# An antibody Fv against a DUF1493 protein

The starting design is an antibody Fv that sits against an acidic helix and the adjoining loop of a DUF1493 domain-containing protein from Enterobacterales. All structures and outcomes here are predictions from a structural model, plausible but untested by experiment.

Target sequence: MVNQGQDVEKEVFKLVETYNGRSLFSRKRFELRHDTDLNEDFRMAPEDAYELMESYVDKFDINPKTIHFERYFPESFSDPHDPLTIQLLIDSANAGRWLGK

Starting design: VH: QVQLQQSGPRLVRPSQTLSLTCAISGDASIDDINGWSWIRQSPSRGLEWLGRTRYLFMWRNDYAVSVKSRITVNPDTSRNQFTLQLNSVTPEDTALYYCARVKKVKYSYLKNYFDYWGQGTLVTVSS VL: QSALTQPASVSGSPGQSITISCTGTSSDVEYMNYVNWYQQHPDKAPKVLLYEVSKRPSGVSSRFSGSKSGNTASLTISGLQAEDQADYHCSSYANRRTNVFGGGTKLTVL

Structure prediction before any mutation:
Amino acid sequence: MVNQGQDVEKEVFKLVETYNGRSLFSRKRFELRHDTDLNEDFRMAPEDAYELMESYVDKFDINPKTIHFERYFPESFSDPHDPLTIQLLIDSANAGRWLGK
Amino acid sequence: QVQLQQSGPRLVRPSQTLSLTCAISGDASIDDINGWSWIRQSPSRGLEWLGRTRYLFMWRNDYAVSVKSRITVNPDTSRNQFTLQLNSVTPEDTALYYCARVKKVKYSYLKNYFDYWGQGTLVTVSS
Amino acid sequence: QSALTQPASVSGSPGQSITISCTGTSSDVEYMNYVNWYQQHPDKAPKVLLYEVSKRPSGVSSRFSGSKSGNTASLTISGLQAEDQADYHCSSYANRRTNVFGGGTKLTVL
Repeated sequence: MVNQGQDVEKEVFKLVETYNGRSLFSRKRFELRHDTDLNEDFRMAPEDAYELMESYVDKFDINPKTIHFERYFPESFSDPHDPLTIQLLIDSANAGRWLGK
Repeated sequence: QVQLQQSGPRLVRPSQTLSLTCAISGDASIDDINGWSWIRQSPSRGLEWLGRTRYLFMWRNDYAVSVKSRITVNPDTSRNQFTLQLNSVTPEDTALYYCARVKKVKYSYLKNYFDYWGQGTLVTVSS
Repeated sequence: QSALTQPASVSGSPGQSITISCTGTSSDVEYMNYVNWYQQHPDKAPKVLLYEVSKRPSGVSSRFSGSKSGNTASLTISGLQAEDQADYHCSSYANRRTNVFGGGTKLTVL
């Protein structure tokens, strides 16, 4: 029996969507798009972003040692960061390896 | 193929710090995707999970609420081992202490289990 | 999940089936989807039998099976054998990041 390929885009949005409306002080749902930066736009707490990335690398079999989390969620709130976009997650999952910096 | 070897003192005085070490050998590295936990066992409390250290993108530690103010679990990548420190011990901390590997199962960090255990170290806290 | 309750002891005769229960608090029933079971012989470390309620790691006999209903998980041992005499522990999550064990069940094979 030939297995059907996985819809990576749908699964990535589904994963990120589980964190929508989780803020203690805001229950408002954010409209997620491919260019949504999980830090700058979606404003994920670093703890939640860490858990999302843990689930992501496990789900898509991506080597977590190639991901430098601090580049996307630096310890200092004011430090510059690289964008962690939903598109980056999709592209990396399709490539089978991390495509970010 | 993985072995966890424990070491540390068997007698600790009240108010002191209990320190134990778990050395990892075989086909495992402390910085792989698995977790590394301390669990203790006593007749009155049964098995009690104490805490875990885990490397994924960075080291993360999680501790049982009952000991959170007193416990530290530290990885040591250079020696392929991890340690338990439990401060301000009382006789109620007397127990058989185990280290264990947390085997990660795909799709969720909640899907895991303890697949390798150390031999156990009986620690008595007494004057 | 703040506590997991197990019977203190159960017994059975060789060839019979027995069931050991593990009941959580009603407040967090979804963590009962992640119950693990461990067998512990005297003077030995625990050994995993089942994870995620009913899944068996490689090398565990199909005589060990698991199920859940609501906030109660069950371990069933079929074709009971003398070497099954041991302590049995369930575990789950107290919250997203912390674990809890049941009090343990002593199985006696008569």

Numbering runs sequentially along each chain. Binder residues are marked VH or VL, and unmarked residues belong to the target.

At the centre, VH Phe57 lies in a largely hydrophobic patch formed by Tyr50, Met53, Glu54, Val57, Pro64, Ile67 and Phe69. Salt bridges surround it: VH Arg54 pairs with Glu54, VH Arg60 and VL Arg97 with Glu47, VL Arg96 with Glu51, and VH Asp31 with Lys65. Each variant is made from the running best and compared with it.

## CDR-L3 and the acidic helix

What does VL Arg97Asn do? The variant ranks worse than the starting design. Arginine forms a salt bridge with Glu47, whereas with asparagine the binder cannot be placed reliably. The shorter side chain may be unable to reach the helix's acidic groups.

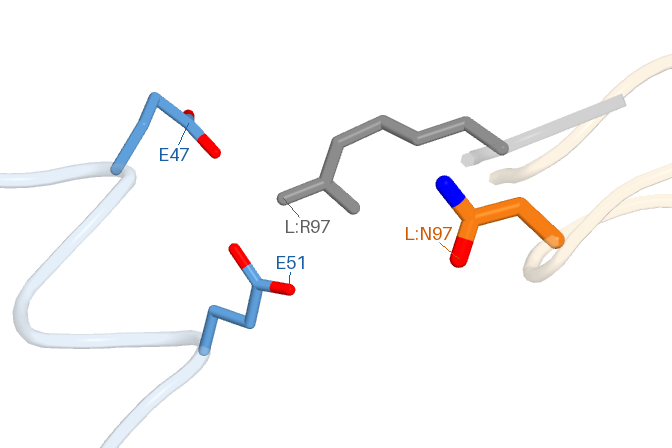
VL Arg97Asn, with the old side chain in gray, the new one in orange, and target Glu47 and Glu51 in blue. In every panel, a dashed line is a polar contact in that particular model; the text counts only contacts that most of the models share.

How does VL Arg96His fare, one position earlier? It also ranks worse. The arginine lies against Glu51 and pairs with its charge, while the histidine variant has no dependable pose. Histidine is shorter and mostly neutral, which probably makes it a poorer partner for glutamate.

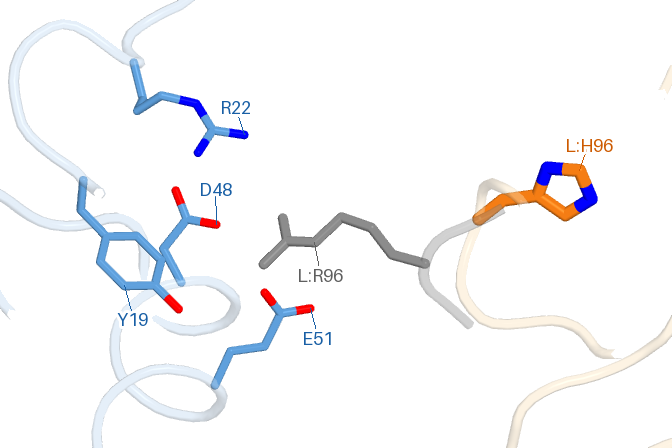
VL Arg96His laid onto the earlier design's pose, with target Tyr19, Arg22, Asp48 and Glu51.

## CDR-H2 and the loops beside it

What happens with VH Asp31Tyr/Phe57Val? The pair ranks far worse. It removes both the CDR-H1 charge that pairs with Lys65 and the CDR-H2 ring that fills the hydrophobic patch, and the pose becomes uncertain. Valine is probably too small to cover that patch, but the effects of the two changes cannot be separated.

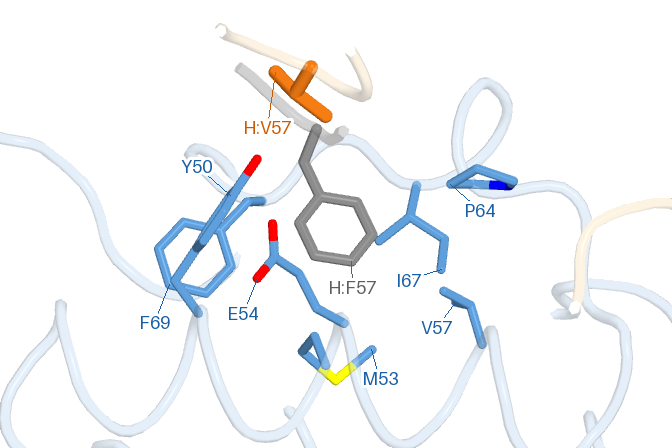
VH Phe57Val among target Tyr50, Met53, Glu54, Val57, Pro64, Ile67 and Phe69.

And VH Arg60Gln/VL Arg97His? This variant ranks worse. Both arginines form salt bridges with Glu47, and VH Arg60 also rests on Tyr50. With both replaced, no clear binding arrangement emerges. Losing two long, positive side chains near Glu47 is a plausible cause, though neither change can be blamed alone.

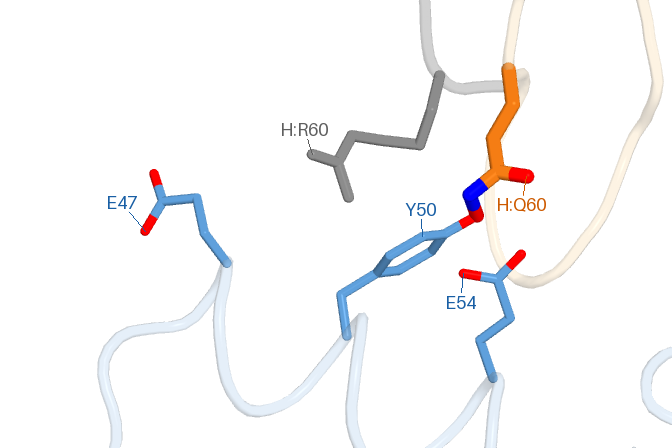
VH Arg60Gln with target Glu47, Tyr50 and Glu54.

How does VH Phe57Lys compare? It ranks far worse. The ring's contacts extend from Tyr50 to Phe69, while the lysine variant has no trustworthy placement. This single change shows that the position matters in its own right, probably because a flexible, charged chain is costly to bury and cannot match a broad aromatic surface.

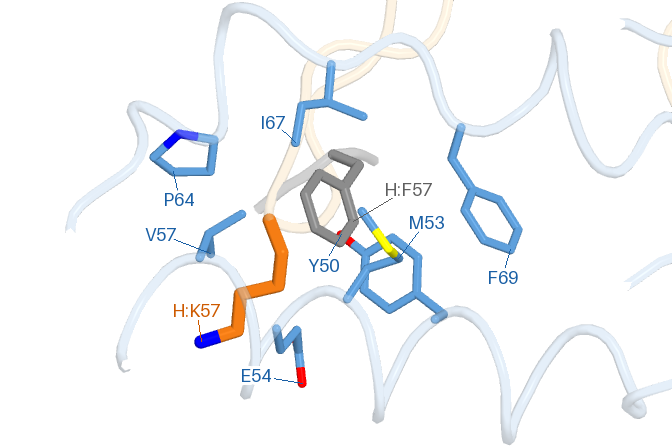
VH Phe57Lys among target Tyr50, Met53, Glu54, Val57, Pro64, Ile67 and Phe69.

What follows from VH Arg60Pro? The ranking is far worse, and the starting design remains the running best. Arginine meets Glu47 and Tyr50, but with proline the pose is unresolved. Proline has neither charge nor a backbone amide hydrogen, so it may disturb the shape of CDR-H2 as well as remove those contacts.

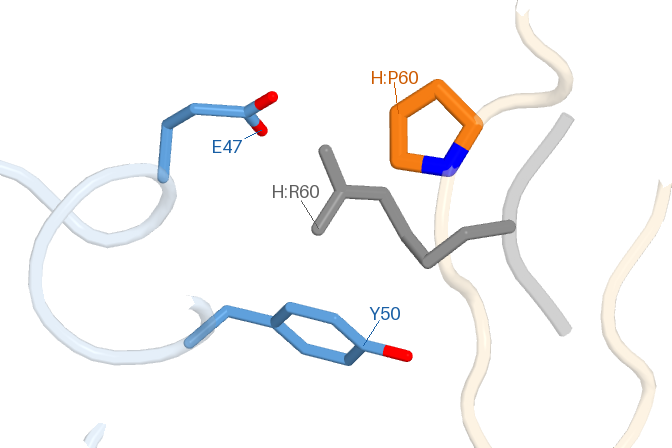
VH Arg60Pro laid onto the earlier design's pose, with target Glu47 and Tyr50.

## Around the hydrophobic patch

Does VH Lys104Arg, in CDR-H3, make a difference? It ranks about the same and is not kept. Lysine only grazes Glu54 and Asp58, and arginine makes no lasting contact, although VH Tyr107 gains packing on Asn63. Keeping the charge at a position so loosely engaged appears to alter little.

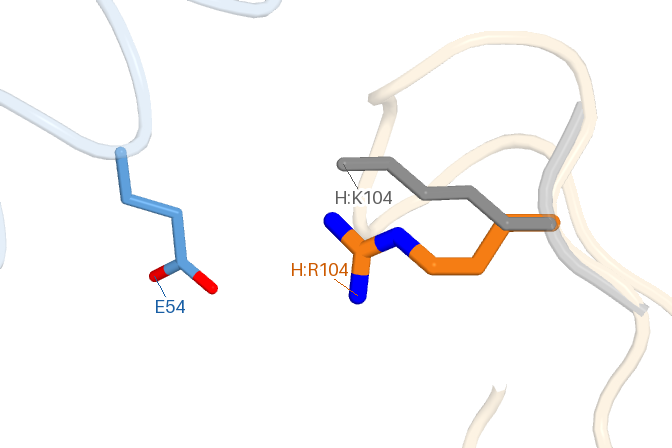
VH Lys104Arg near target Glu54, with the old binder laid onto the new pose.

What about VH Ile33Phe/Met58Arg? This pair ranks far better and becomes the running best. In CDR-H1, isoleucine touches Pro64, while phenylalanine covers Lys65 as well. In CDR-H2, arginine keeps methionine's packing on Tyr50 and Phe69. Elsewhere, VH Leu56 gains a backbone hydrogen bond to Tyr50, and VH Tyr109 loses its packing on Glu54.

The larger ring may fit the target's loop more fully, and arginine adds a charge suited to an acidic surface. Either change, or both, could account for the gain.

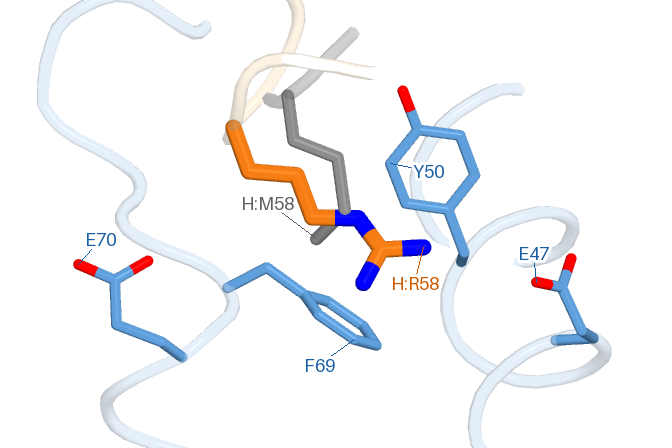
VH Met58Arg with target Glu47, Tyr50, Phe69 and Glu70.

How does this design respond to VL Arg97Tyr? The ranking is essentially unchanged, so arginine stays. The salt bridge to Glu47 gives way to a tyrosine hydrogen bond with Glu54, while VL Arg96 gains packing on Glu51 and a salt bridge to Glu54. These contacts may offset the loss, suggesting that a long polar side chain can serve here without a charge.

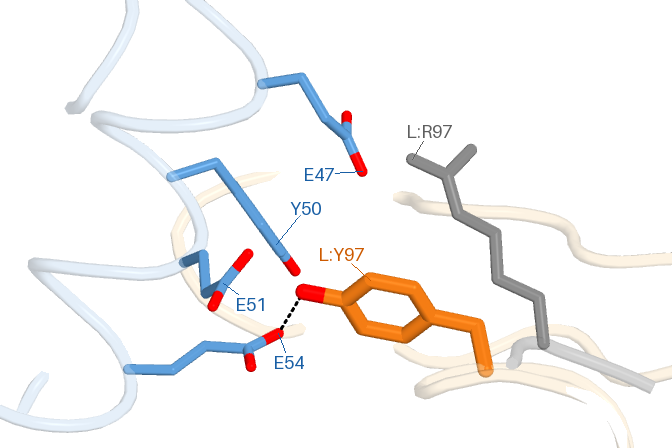
VL Arg97Tyr with target Glu47, Tyr50, Glu51 and Glu54.

## CDR-H3 along the helix

What comes of VH Lys106Arg/VL Arg97Tyr? The combination ranks far worse. The lysine rests on Asp58, whereas its replacement packs against Asp61 and forms a salt bridge there. The tyrosine finds no stable partner, and the binder shifts. VH Leu56 loses its hydrogen bond to Tyr50, and VH Arg60 loses both Glu47 and Tyr50.

Since the VL change alone is neutral, the likely cause is VH Lys106Arg, by itself or in combination. A new salt bridge need not help when contacts elsewhere are lost.

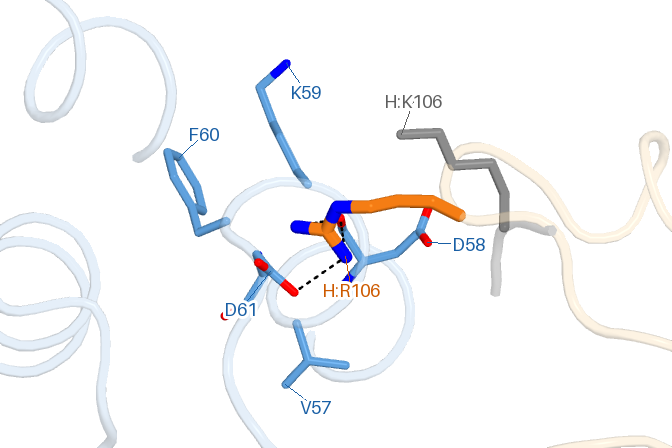
VH Lys106Arg with target Val57, Asp58, Lys59, Phe60 and Asp61, the old binder laid onto the new pose.

What does VH Lys106Gly do at the same site? It too ranks far worse. The side chain that lies on Asp58 is gone, and the model finds no convincing pose. The site may need lysine's particular reach and charge, and glycine may also loosen the loop.

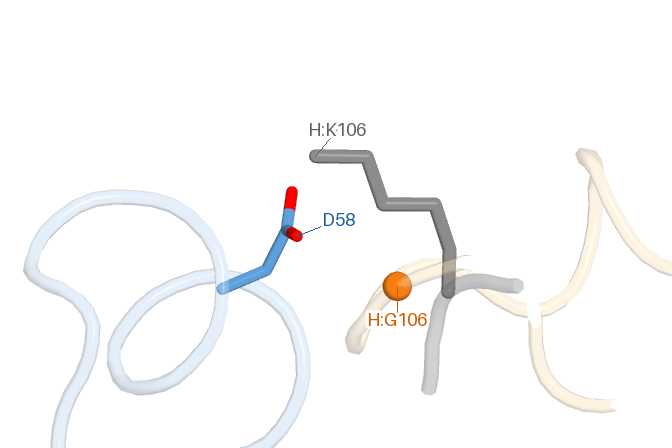
VH Lys106Gly beside target Asp58.

How does VH Tyr109Pro fare? It ranks better and is carried forward. In the preceding design tyrosine only brushes Glu54, whereas proline sits against both Glu51 and Glu54. VH Lys104 gains salt bridges to Glu54 and Asp58, and VH Leu56 gains packing on Tyr50, although VH Tyr107 loses its packing on Val57 and Pro64. The compact, rigid ring may hold CDR-H3 in a shape that suits the helix.

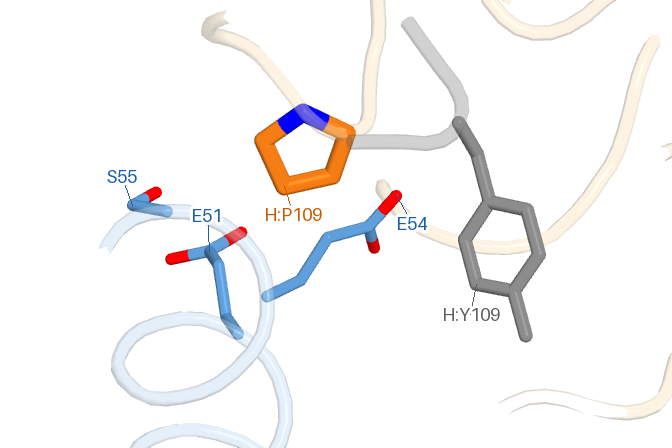
VH Tyr109Pro with target Glu51, Glu54 and Ser55, the old binder laid onto the new pose.

With that proline in place, what is the effect of VH Lys106Gly? Again the variant ranks far worse. Lysine here both lies on Asp58 and pairs with Asp61, and without it the binder's placement is in doubt. The nearby proline apparently cannot make up for this side chain.

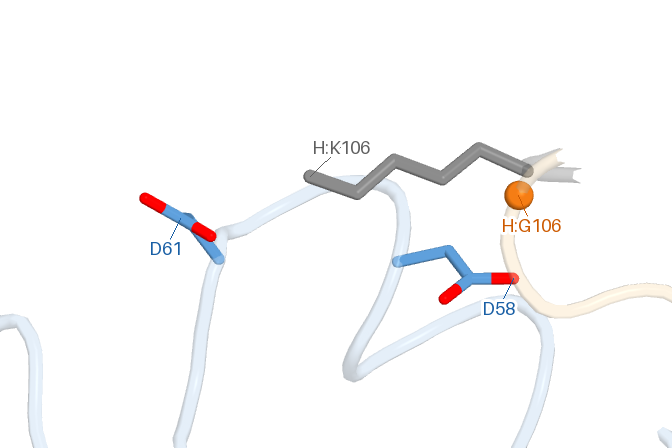
VH Lys106Gly laid onto the earlier design's pose, with target Asp58 and Asp61.

Does VH Leu110Ile move the ranking? It comes out about level and is not adopted. Leucine has no persistent contact with the target, and isoleucine only skims Glu51. Two similar side chains seem interchangeable at this fringe position.

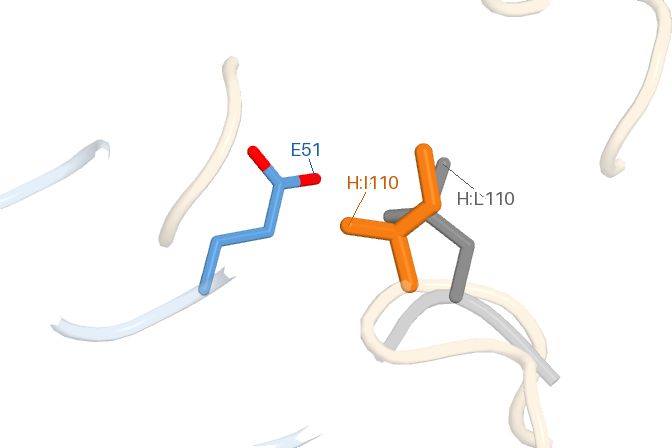
VH Leu110Ile near target Glu51.

## CDR-H2 and CDR-L3 near the glutamates

What is the result of VH Arg54Lys? It ranks worse. Both side chains form a salt bridge with Glu54, but in the variant VH Tyr107 no longer rests on Asp58. The contacts explain this only in part; arginine's broader hydrogen-bonding group may support a geometry that lysine does not.

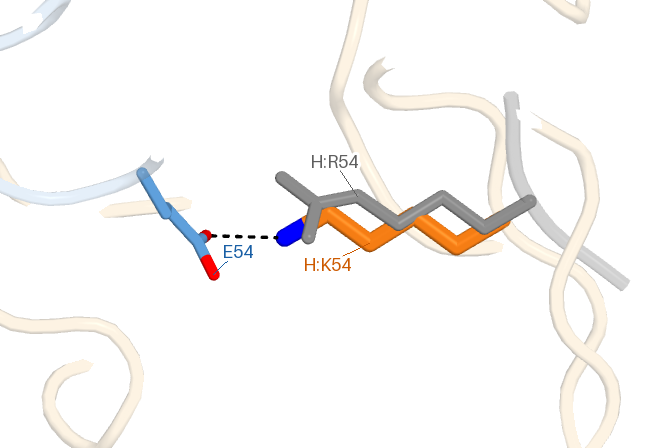
VH Arg54Lys beside target Glu54.

Where does VL Arg96Glu land? It ranks far worse. In the running best, this arginine lies against Glu47 and forms salt bridges with Asp48 and Glu51. Glutamate holds no contact, probably because those acids repel it. VH Leu56 and VH Arg60 also lose their contacts with Tyr50, although VH Arg58 gains packing there.

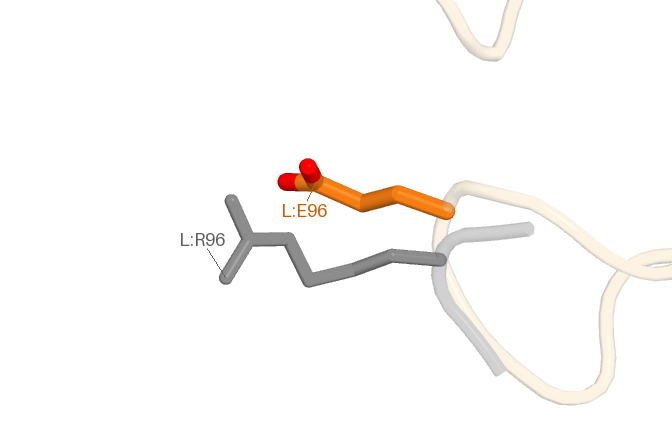
VL Arg96Glu, with the old binder laid onto the new pose and no target residue close enough to draw.

And what of VL Ala94Leu, in CDR-L3? The variant ranks better and becomes the running best. Neither side chain touches the target consistently, so direct contact does not explain the gain. Elsewhere, VH Tyr55 gains a hydrogen bond to His68, VH Phe57 forms a backbone-to-backbone hydrogen bond with Phe69, and VH Arg58 gains packing on Tyr50. VH Asp31 loses its salt bridge to Lys65, and VH Leu56 its packing on Tyr50 and Glu54. The bulkier leucine may act indirectly by adjusting how the loops sit.

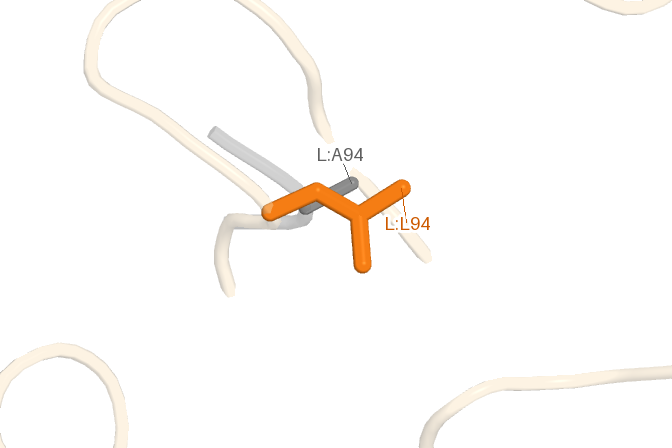
VL Ala94Leu, with the old binder laid onto the new pose and no target residue close enough to draw.

## The whole interface

The best design overall carries VH Ile33Phe/Met58Arg/Tyr109Pro and VL Ala94Leu. It ranks far better than the start, and its interface is predicted with confidence.

Final design: VH: QVQLQQSGPRLVRPSQTLSLTCAISGDASIDDFNGWSWIRQSPSRGLEWLGRTRYLFRWRNDYAVSVKSRITVNPDTSRNQFTLQLNSVTPEDTALYYCARVKKVKYSPLKNYFDYWGQGTLVTVSS VL: QSALTQPASVSGSPGQSITISCTGTSSDVEYMNYVNWYQQHPDKAPKVLLYEVSKRPSGVSSRFSGSKSGNTASLTISGLQAEDQADYHCSSYLNRRTNVFGGGTKLTVL

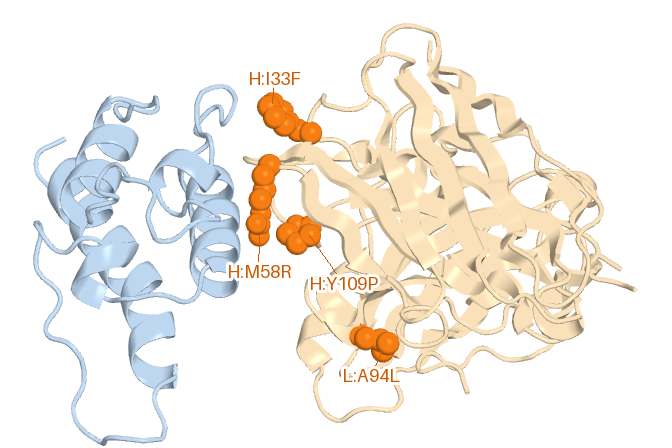
The final complex, with the target in pale blue, the binder in pale orange, and side chains that differ from the start as orange spheres.

The predictions favor an aromatic anchor at VH 57, set in the target's patch between Tyr50 and Phe69. Beside it, they favor the pair of VH Phe33, against Pro64 and Lys65, and VH Arg58, against Tyr50 and Phe69.

Along the acidic helix, they favor long, positive side chains: arginine at VH 54 for Glu54, at VH 60 for Glu47 and at VL 96 for Glu51, with lysine at VH 106 for Asp58. VL 97 accepts arginine or, as a lone change, tyrosine. Proline at VH 109 and leucine at VL 94 are also preferred, possibly for their effect on loop shape.

The changes to avoid, by these predictions, are loss of the ring at VH 57, short or acidic replacements for the arginines facing the helix, proline at VH 60 and glycine at VH 106. Even exchanging lysine and arginine calls for care where the side chain is closely engaged with the target.